# Reading a nanobody interface against YlbF

The target is the cell fate regulator YlbF (YheA/YmcA/DUF963 family) from Oscillospiraceae.

Target sequence, possibly a single domain: MNVIELTRQLGKAIQEDERYKKYEAACALNDTDTEIQNEIGKFNQMRQDLSVEMRKPDKDADRLTTLDHDIKELYEKIMAMPKMVEYNEAKADIDALMKSVYYILQQSANGEDPETCPAQAPSGCSGSCSTCGGCG

Starting nanobody, numbered sequentially along the chain: QVQLVESGGGLVQPGGSLRLSCVDSRSTPRTRQRNWYRQAPGKERELVAALNIFFMTEYADSVKGRFTISRDNAKNTVYLQMRDLKPEDTAVYYCNLGNPGFPLLDPWGQGTQVTVSS

Predicted structure:
Amino acid sequence: MNVIELTRQLGKAIQEDERYKKYEAACALNDTDTEIQNEIGKFNQMRQDLSVEMRKPDKDADRLTTLDHDIKELYEKIMAMPKMVEYNEAKADIDALMKSVYYILQQSANGEDPETCPAQAPSGCSGSCSTCGGCG
Amino acid sequence: QVQLVESGGGLVQPGGSLRLSCVDSRSTPRTRQRNWYRQAPGKERELVAALNIFFMTEYADSVKGRFTISRDNAKNTVYLQMRDLKPEDTAVYYCNLGNPGFPLLDPWGQGTQVTVSS
Repeated sequence: MNVIELTRQLGKAIQEDERYKKYEAACALNDTDTEIQNEIGKFNQMRQDLSVEMRKPDKDADRLTTLDHDIKELYEKIMAMPKMVEYNEAKADIDALMKSVYYILQQSANGEDPETCPAQAPSGCSGSCSTCGGCG
Repeated sequence: QVQLVESGGGLVQPGGSLRLSCVDSRSTPRTRQRNWYRQAPGKERELVAALNIFFMTEYADSVKGRFTISRDNAKNTVYLQMRDLKPEDTAVYYCNLGNPGFPLLDPWGQGTQVTVSS
């Protein structure tokens, strides 16, 4: 089996992985959530207002202070919203998977043995570099 | 195949404005972060502006308050509105998709040249 064919099979396996599916679902939920998008819109507008004020020769120090505080508070509110928390968790999971995949491929291209090189698997399971499903 | 096409560059005098466009012909609605980079001759490519799928914006310090990144959801297009242009903004501007789970490089397109000179 040639390298390209194996790589296509790996691509399919990535898309079938629960971490990929969870990340895709979390992206879709955030993209269509009007409350989250409205709060982000406010955040972006306040950051633009701050940037515009900062460029003025006669900038208003009280306004800068208020915008800076409100921007920080709104950011923390947005990042604490349940769908944003779920997104960040799902992102961390898919990032870890891809980091392991990339690392094994990189080690292989550098001459290391792909069967014995370490992977950045999330657990020290007695099986392969796969996630914990095989440890049980 | 190349799926991101930059356009809208040109020659402009200092203090002028340009609006760059980045069109994604692949229709990738789950596409993650949209980035604008620039590369001046002899320098490394640097991030200028970013827009994630939540429309949260980020800018390099050198362009804050002068540049605005935005997205047209219906057209899979990302814009970079550049105002108060300076000679140091002269560069080739590139867009790409950020994918937090895939650190490998997306292929760079040809970019669009922005030249700021009197």

Every structure and every verdict on binding here comes from prediction, not measurement.

## Trial 1

In the binder, R30 in CDR1 forms a salt bridge with target E24, F55 in CDR2 makes a backbone hydrogen bond to target N44, and L104 in CDR3 grazes target Y102. What happens with the replacements R30S, F55G and L104G?

Result: The variant underperforms in silico, and the starting design remains the incumbent, the best so far. No reliable pose emerges, so the contacts cannot show which replacement matters.

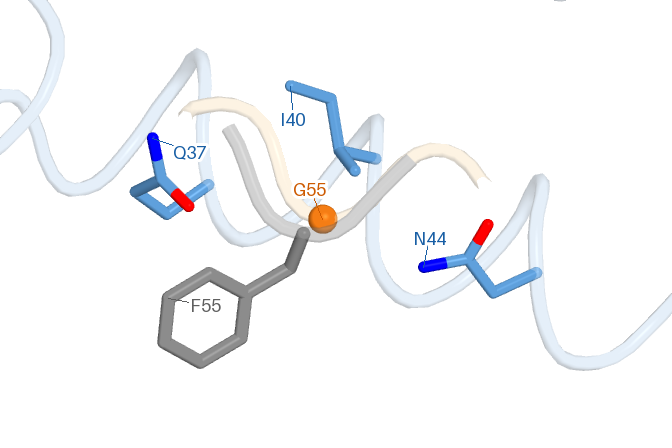
F55G is overlaid on the incumbent's pose near target Q37, I40 and N44, with the old side chain gray, the new one orange and target residues blue. Here and below, any dashes link polar atoms that lie close in one sampled model; the text follows the consensus of the predictions, so the two can differ.

## Trial 2

Binder R32 brushes target E24, F55 bonds through its backbone to target N44, and E58 pairs with target R47. How do R32E, F55L and E58G fare?

Result: The modelled interface deteriorates sharply, with no dependable placement. Glycine cannot keep the salt bridge, and a new acid near target E24 could be repelled, but neither explanation is tested alone.

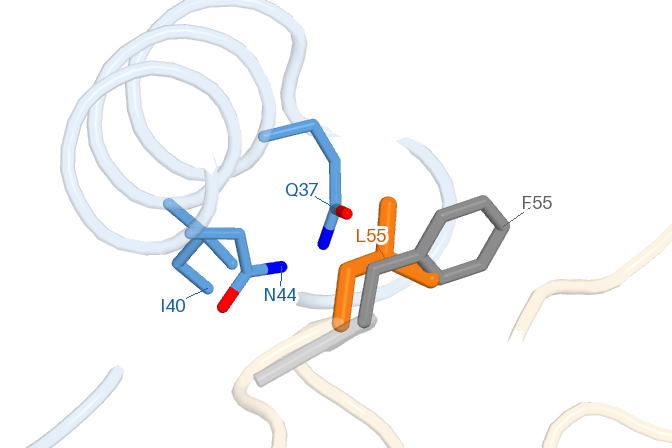
F55L is overlaid on the incumbent's pose beside target Q37, I40 and N44.

## Trial 3

R32D and F55T revisit the binder positions by target E24 and N44, while P100K replaces a CDR3 proline resting on target K91. What follows?

Result: This variant underperforms in silico, and its pose is uncertain. Both new charges could face like charges on the target, a plausible but unconfirmed cost.

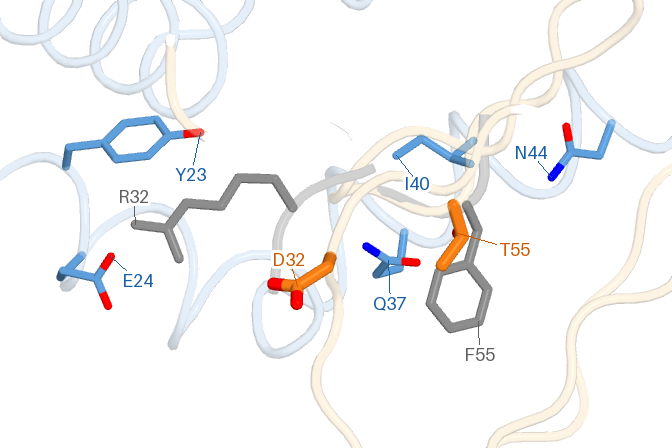
F55T and R32D are shown with target Y23, E24, Q37, I40 and N44.

## Trial 4

Binder F54 packs against target N30, I40, M84 and Y87, and binder M56 against target I40, F43 and Y75. The backbone of binder G101 bonds to target D95. What do F54I, M56F and G101L do?

Result: The modelled interface improves greatly, and all three replacements enter the new incumbent. I54 keeps target M84 and Y87, while F56 lies against target I40, F43 and M79. L101 reaches target Y20, Y23 and I94, with a backbone hydrogen bond to target Y102. Binder I53 also gains target Y87, and binder Y59 gains target Q48. Better burial of nonpolar surface probably helps, though the credit belongs to the set.

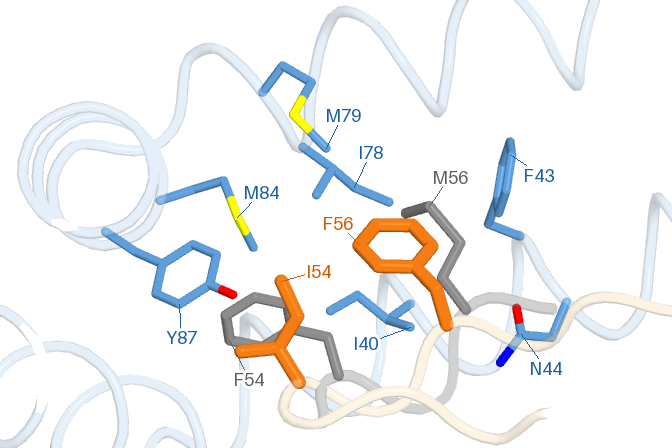
M56F and F54I appear among target I40, F43, N44, I78, M79, M84 and Y87.

## Trial 5

Binder I53 now rests on target Y87, and binder F102 on target M98 and Y102. How do I53R and F102L compare?

Result: The pair outperforms the incumbent in silico and is carried forward. R53 lies along target Y23 and C27 and forms a salt bridge with target E24, while L102 keeps the old ring's partners. Binder I54 picks up target N30, and binder L101 releases target Y23. Arginine may suit this spot because its stem can pack while its tip reaches an acid.

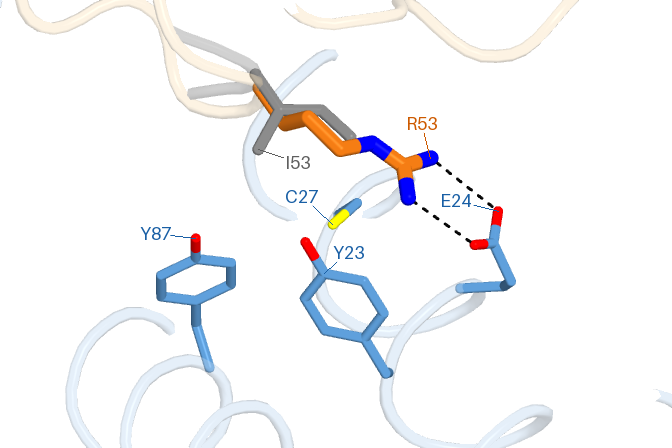
I53R is shown with target Y23, E24, C27 and Y87.

## Trial 6

Binder R30 and E58 pair with target E24 and R47, respectively. Binder F55 touches target D31 and Q37 and bonds to target N44. What comes of R30H, F55V and E58Y?

Result: The modelled interface deteriorates severely, and the binder cannot be placed with certainty. Giving up charged partners for both E24 and R47 may contribute, but the valine's effect is inseparable from that.

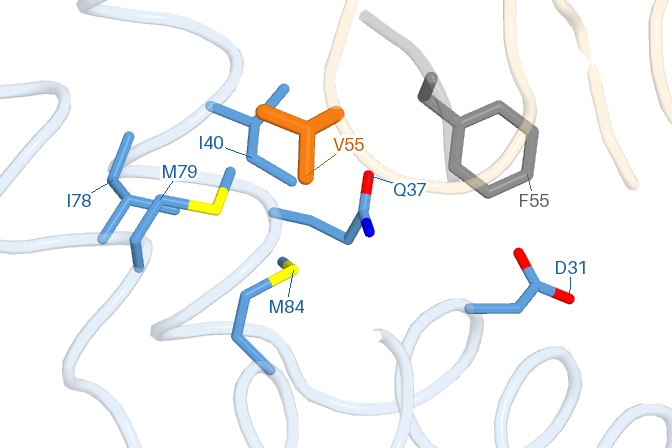
F55V is overlaid on the incumbent's pose with target D31, Q37, I40, I78, M79 and M84.

## Trial 7

Binder Y59 packs on target Q48. In CDR3, L101 touches target I94, D95 and M98, and L102 touches target M98 and Y102. What is the effect of Y59D, L101Y and L102F?

Result: The variant underperforms in silico. D59 hardly reaches Q48, Y101 gains a hydrogen bond to D95 but leaves I94, and F102 loses M98. Binder K64 also settles on target S51, close to the like-charged target R47. The new bond apparently does not repay the lost packing and possible repulsion.

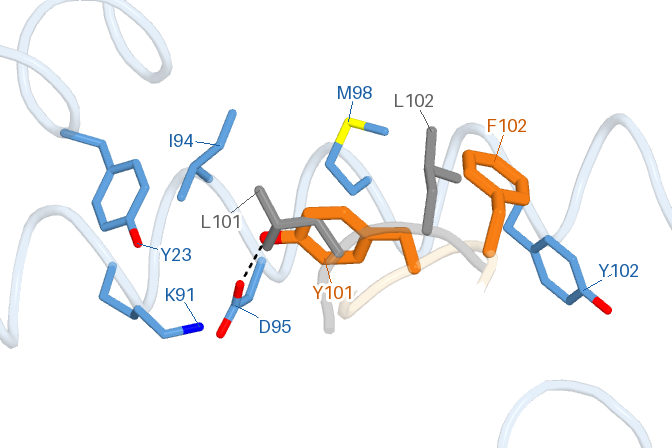
L101Y and L102F are drawn with target Y23, K91, I94, D95, M98 and Y102.

## Trial 8

Binder P29 has no lasting target contact, R30 pairs with target E24, and I54 packs on target N30, M84 and Y87. Where do P29S, R30N and I54L leave the design?

Result: The modelled interface holds about level, and the incumbent stays. Neither new CDR1 residue engages the target, and L54 keeps M84 and Y87. Binder R53 leaves target Y23 and E24 to pair with target D31. The R30 salt bridge therefore seems dispensable in this setting.

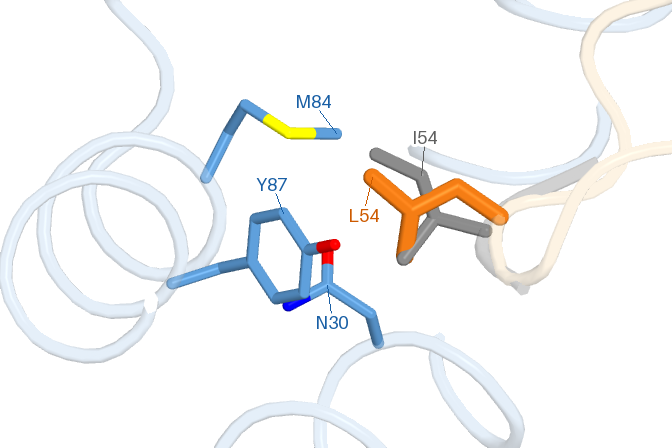
I54L is shown beside target N30, M84 and Y87.

## Trial 9

Binder R53 packs on target Y23 and C27 and pairs with target E24, while binder P100 only skims target K91. How does the design respond to R53Y and P100Q?

Result: It underperforms in silico. Y53 finds no stable partner, Q100 makes only glancing contact with target Y23, K91 and D95, and binder L101 loses target D95. Losing the arginine's packing and charge is a likely cause.

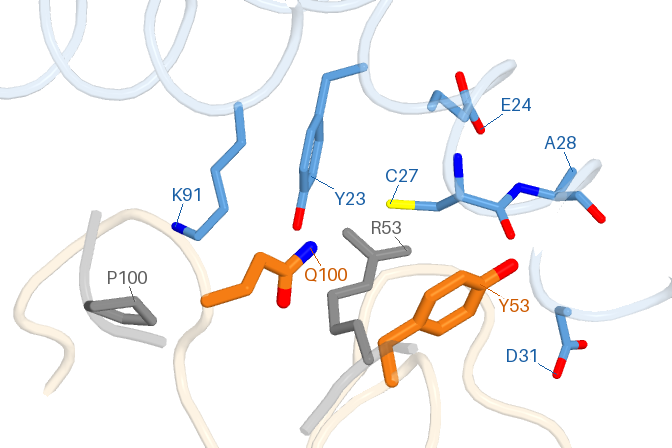
R53Y and P100Q appear with target Y23, E24, C27, A28, D31 and K91.

## Trial 10

R53Y again replaces the binder arginine at target E24. F55Y adds a hydroxyl to the ring by target D31 and Q37, and Y59M replaces the ring on target Q48. What does this combination bring?

Result: A large deterioration of the modelled interface follows. Y55 gains a hydrogen bond to D31, but Y53 merely brushes target Y23 and M59 makes no lasting contact. Binder framework residues F67 and T68 lose their hydrogen bonds to Q48. The losses around E24 and Q48 probably outweigh the new bond.

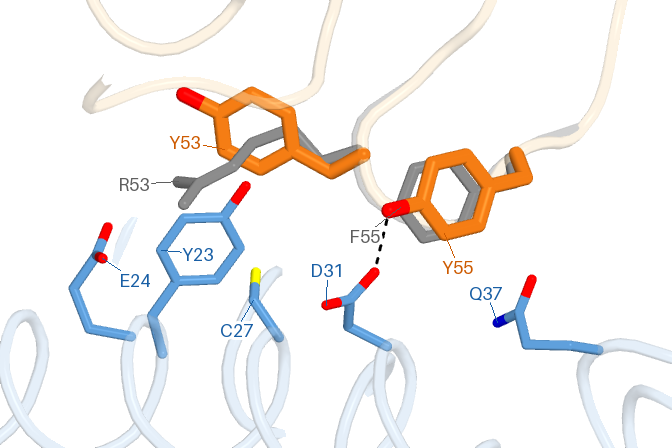
F55Y and R53Y are drawn with target Y23, E24, C27, D31 and Q37.

## Trial 11

Binder R53 spans target Y23, E24 and C27, and binder F56 sits against target I40, F43 and M79. What happens with R53K and F56S?

Result: The variant underperforms badly in silico, with no trustworthy pose. Lysine preserves the charge, whereas small, polar serine would leave a hydrophobic patch uncovered. That makes F56S the likelier cause, although lysine is not cleared.

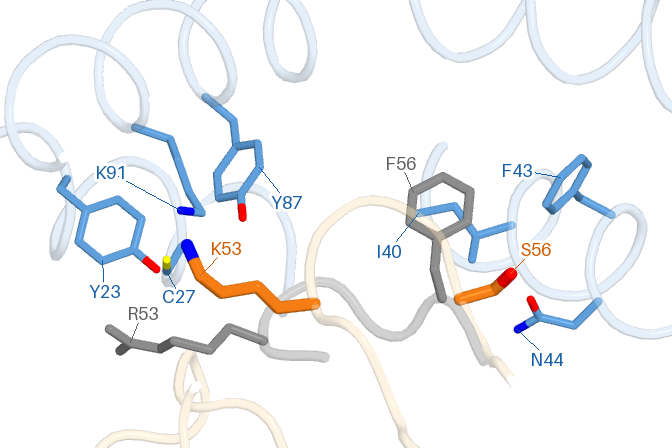
R53K and F56S are overlaid on the incumbent's pose with target Y23, C27, I40, F43, N44, Y87 and K91.

## Trial 12

T31L changes a binder residue that lightly touches target D31. R53L replaces the arginine paired with target E24, and F56E the ring on target I40, F43 and M79. How do they fare?

Result: The modelled interface deteriorates steeply, and the placement is unresolved. Leucine cannot form a salt bridge, and burying glutamate among nonpolar residues is usually costly, so both may contribute.

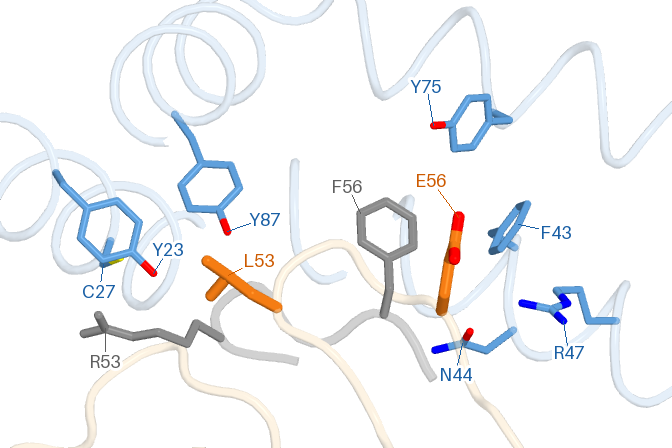
F56E and R53L are shown with target Y23, C27, F43, N44, R47, Y75 and Y87.

## Trial 13

Binder I54 contacts target N30, M84 and Y87, F55 contacts target D31, Q37 and N44, and F56 contacts target I40, F43 and M79. What do I54V, F55M and F56Y produce?

Result: The variant underperforms by a wide margin in silico, and no pose is convincing. Contacts offer no explanation, but the outcome shows that individually conservative replacements can add up to a large change.

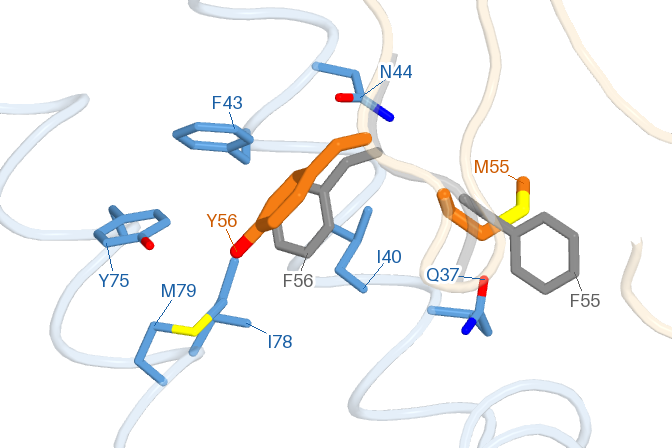
F56Y and F55M appear with target Q37, I40, F43, N44, Y75, I78 and M79.

## Trial 14

Binder Q33 has no regular target contact, F55 lies on target D31 and Q37 while bonding to target N44, and E58 pairs with target R47. What is the outcome of Q33D, F55G and E58D?

Result: The modelled interface improves, and this variant becomes the incumbent. G55 keeps the backbone bond, D58 keeps the salt bridge, and D33 stays unengaged. Binder I54 gains packing on target C27 and a backbone hydrogen bond to target Q37. Removing the ring may let the loop settle closer. However, F55G also appeared in the unsuccessful trial 1, so any benefit may depend on the accompanying residues.

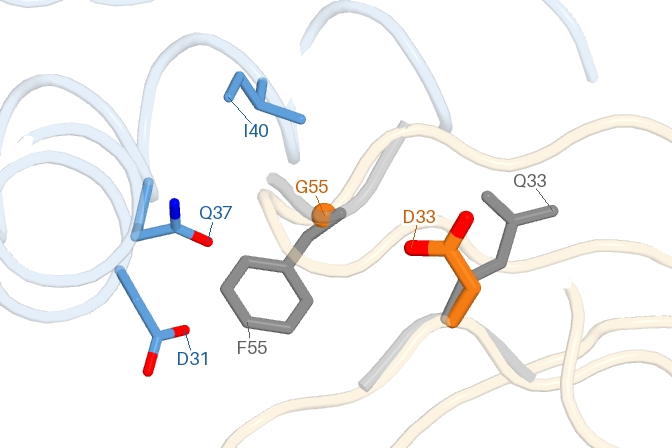
F55G and Q33D are shown with target D31, Q37 and I40.

## Trial 15

Binder G55 bonds to target N44, F56 now packs on target I40, F43, M79 and M84, and Y59 rests on target Q48. How do G55Y, F56L and Y59E compare?

Result: They underperform heavily in silico. Y55 hydrogen-bonds to target D31, but L56 misses both methionines and E59 scarcely meets Q48. Binder I54 loses target C27 and Q37, and binder R71 loses its salt bridge to target D31. Added bulk at 55 and reduced packing at 56 and 59 plausibly loosen the fit.

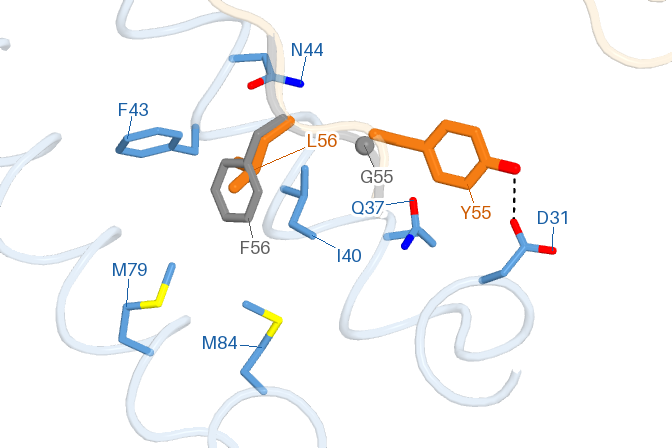
F56L and G55Y are drawn with target D31, Q37, I40, F43, N44, M79 and M84.

## Trial 16

Binder R30 pairs with target E24, and the backbone of binder G55 bonds to target N44. What follows from R30N and G55P?

Result: The modelled interface deteriorates greatly. P55 keeps the N44 bond and touches target I40, while binder N30 is unengaged. Binder R53 switches from target E24 to D31, binder R71 loses D31, and binder I54 loses target C27. Since R30N was tolerated in trial 8, albeit in another background, suspicion falls on proline's rigid backbone.

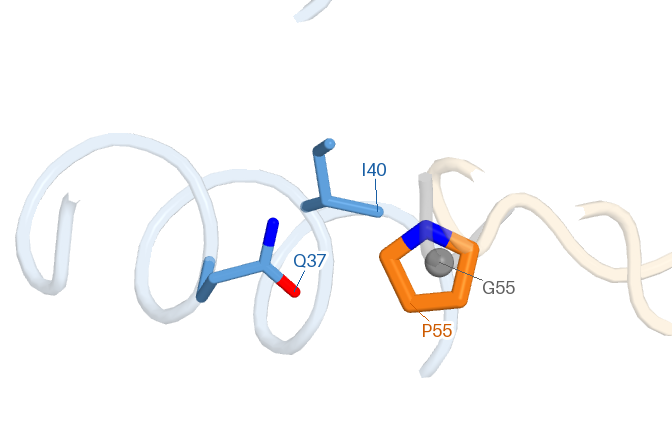
G55P is shown beside target Q37 and I40.

## What this target wants from a binder

The best design is the incumbent from trial 14. It far outperforms the start in silico and has a confidently predicted interface, carrying Q33D, I53R, F54I, F55G, M56F, E58D, G101L and F102L.

Final sequence: QVQLVESGGGLVQPGGSLRLSCVDSRSTPRTRDRNWYRQAPGKERELVAALNRIGFTDYADSVKGRFTISRDNAKNTVYLQMRDLKPEDTAVYYCNLGNPLLPLLDPWGQGTQVTVSS

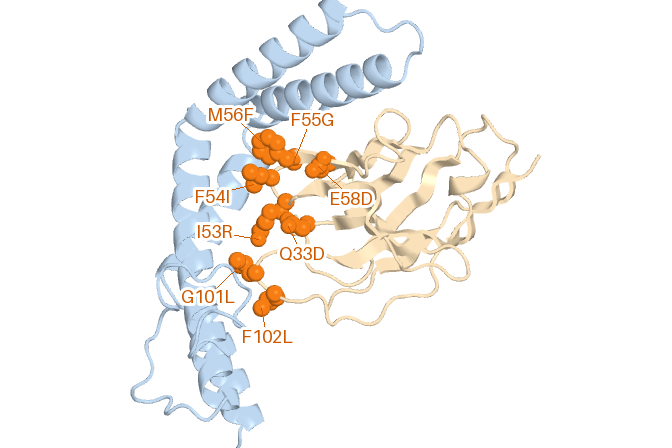
The whole final complex shows the target in pale blue, the binder in pale orange and side chains that differ from the start as orange spheres.

The predictions favor a hydrophobic core in CDR2. Phenylalanine at binder position 56 covers target I40, F43, M79 and M84, while isoleucine at 54, or possibly leucine, meets target M84 and Y87. Between them, glycine suits the final loop, and the backbone at 55 joins binder T57 in bonding to target N44. In CDR3, leucines at 101 and 102 cover target I94, M98 and Y102.

Around this core, the models favor complementary charges: arginine at binder 53 for target E24, and an acid at binder 58 for target R47. Binder Y59 packs on target Q48. The framework contributes too, with F67 and T68 bonding to target Q48, R71 pairing with target D31, and D84 with target R55.

The predictions discourage smaller or more polar residues at binder 56, uncharged residues at 53 or 58, proline at 55, and loss of the ring at 59. They also argue against trading packing for an extra hydrogen bond. Every trial combines replacements, so these preferences are inferences from combinations rather than isolated effects.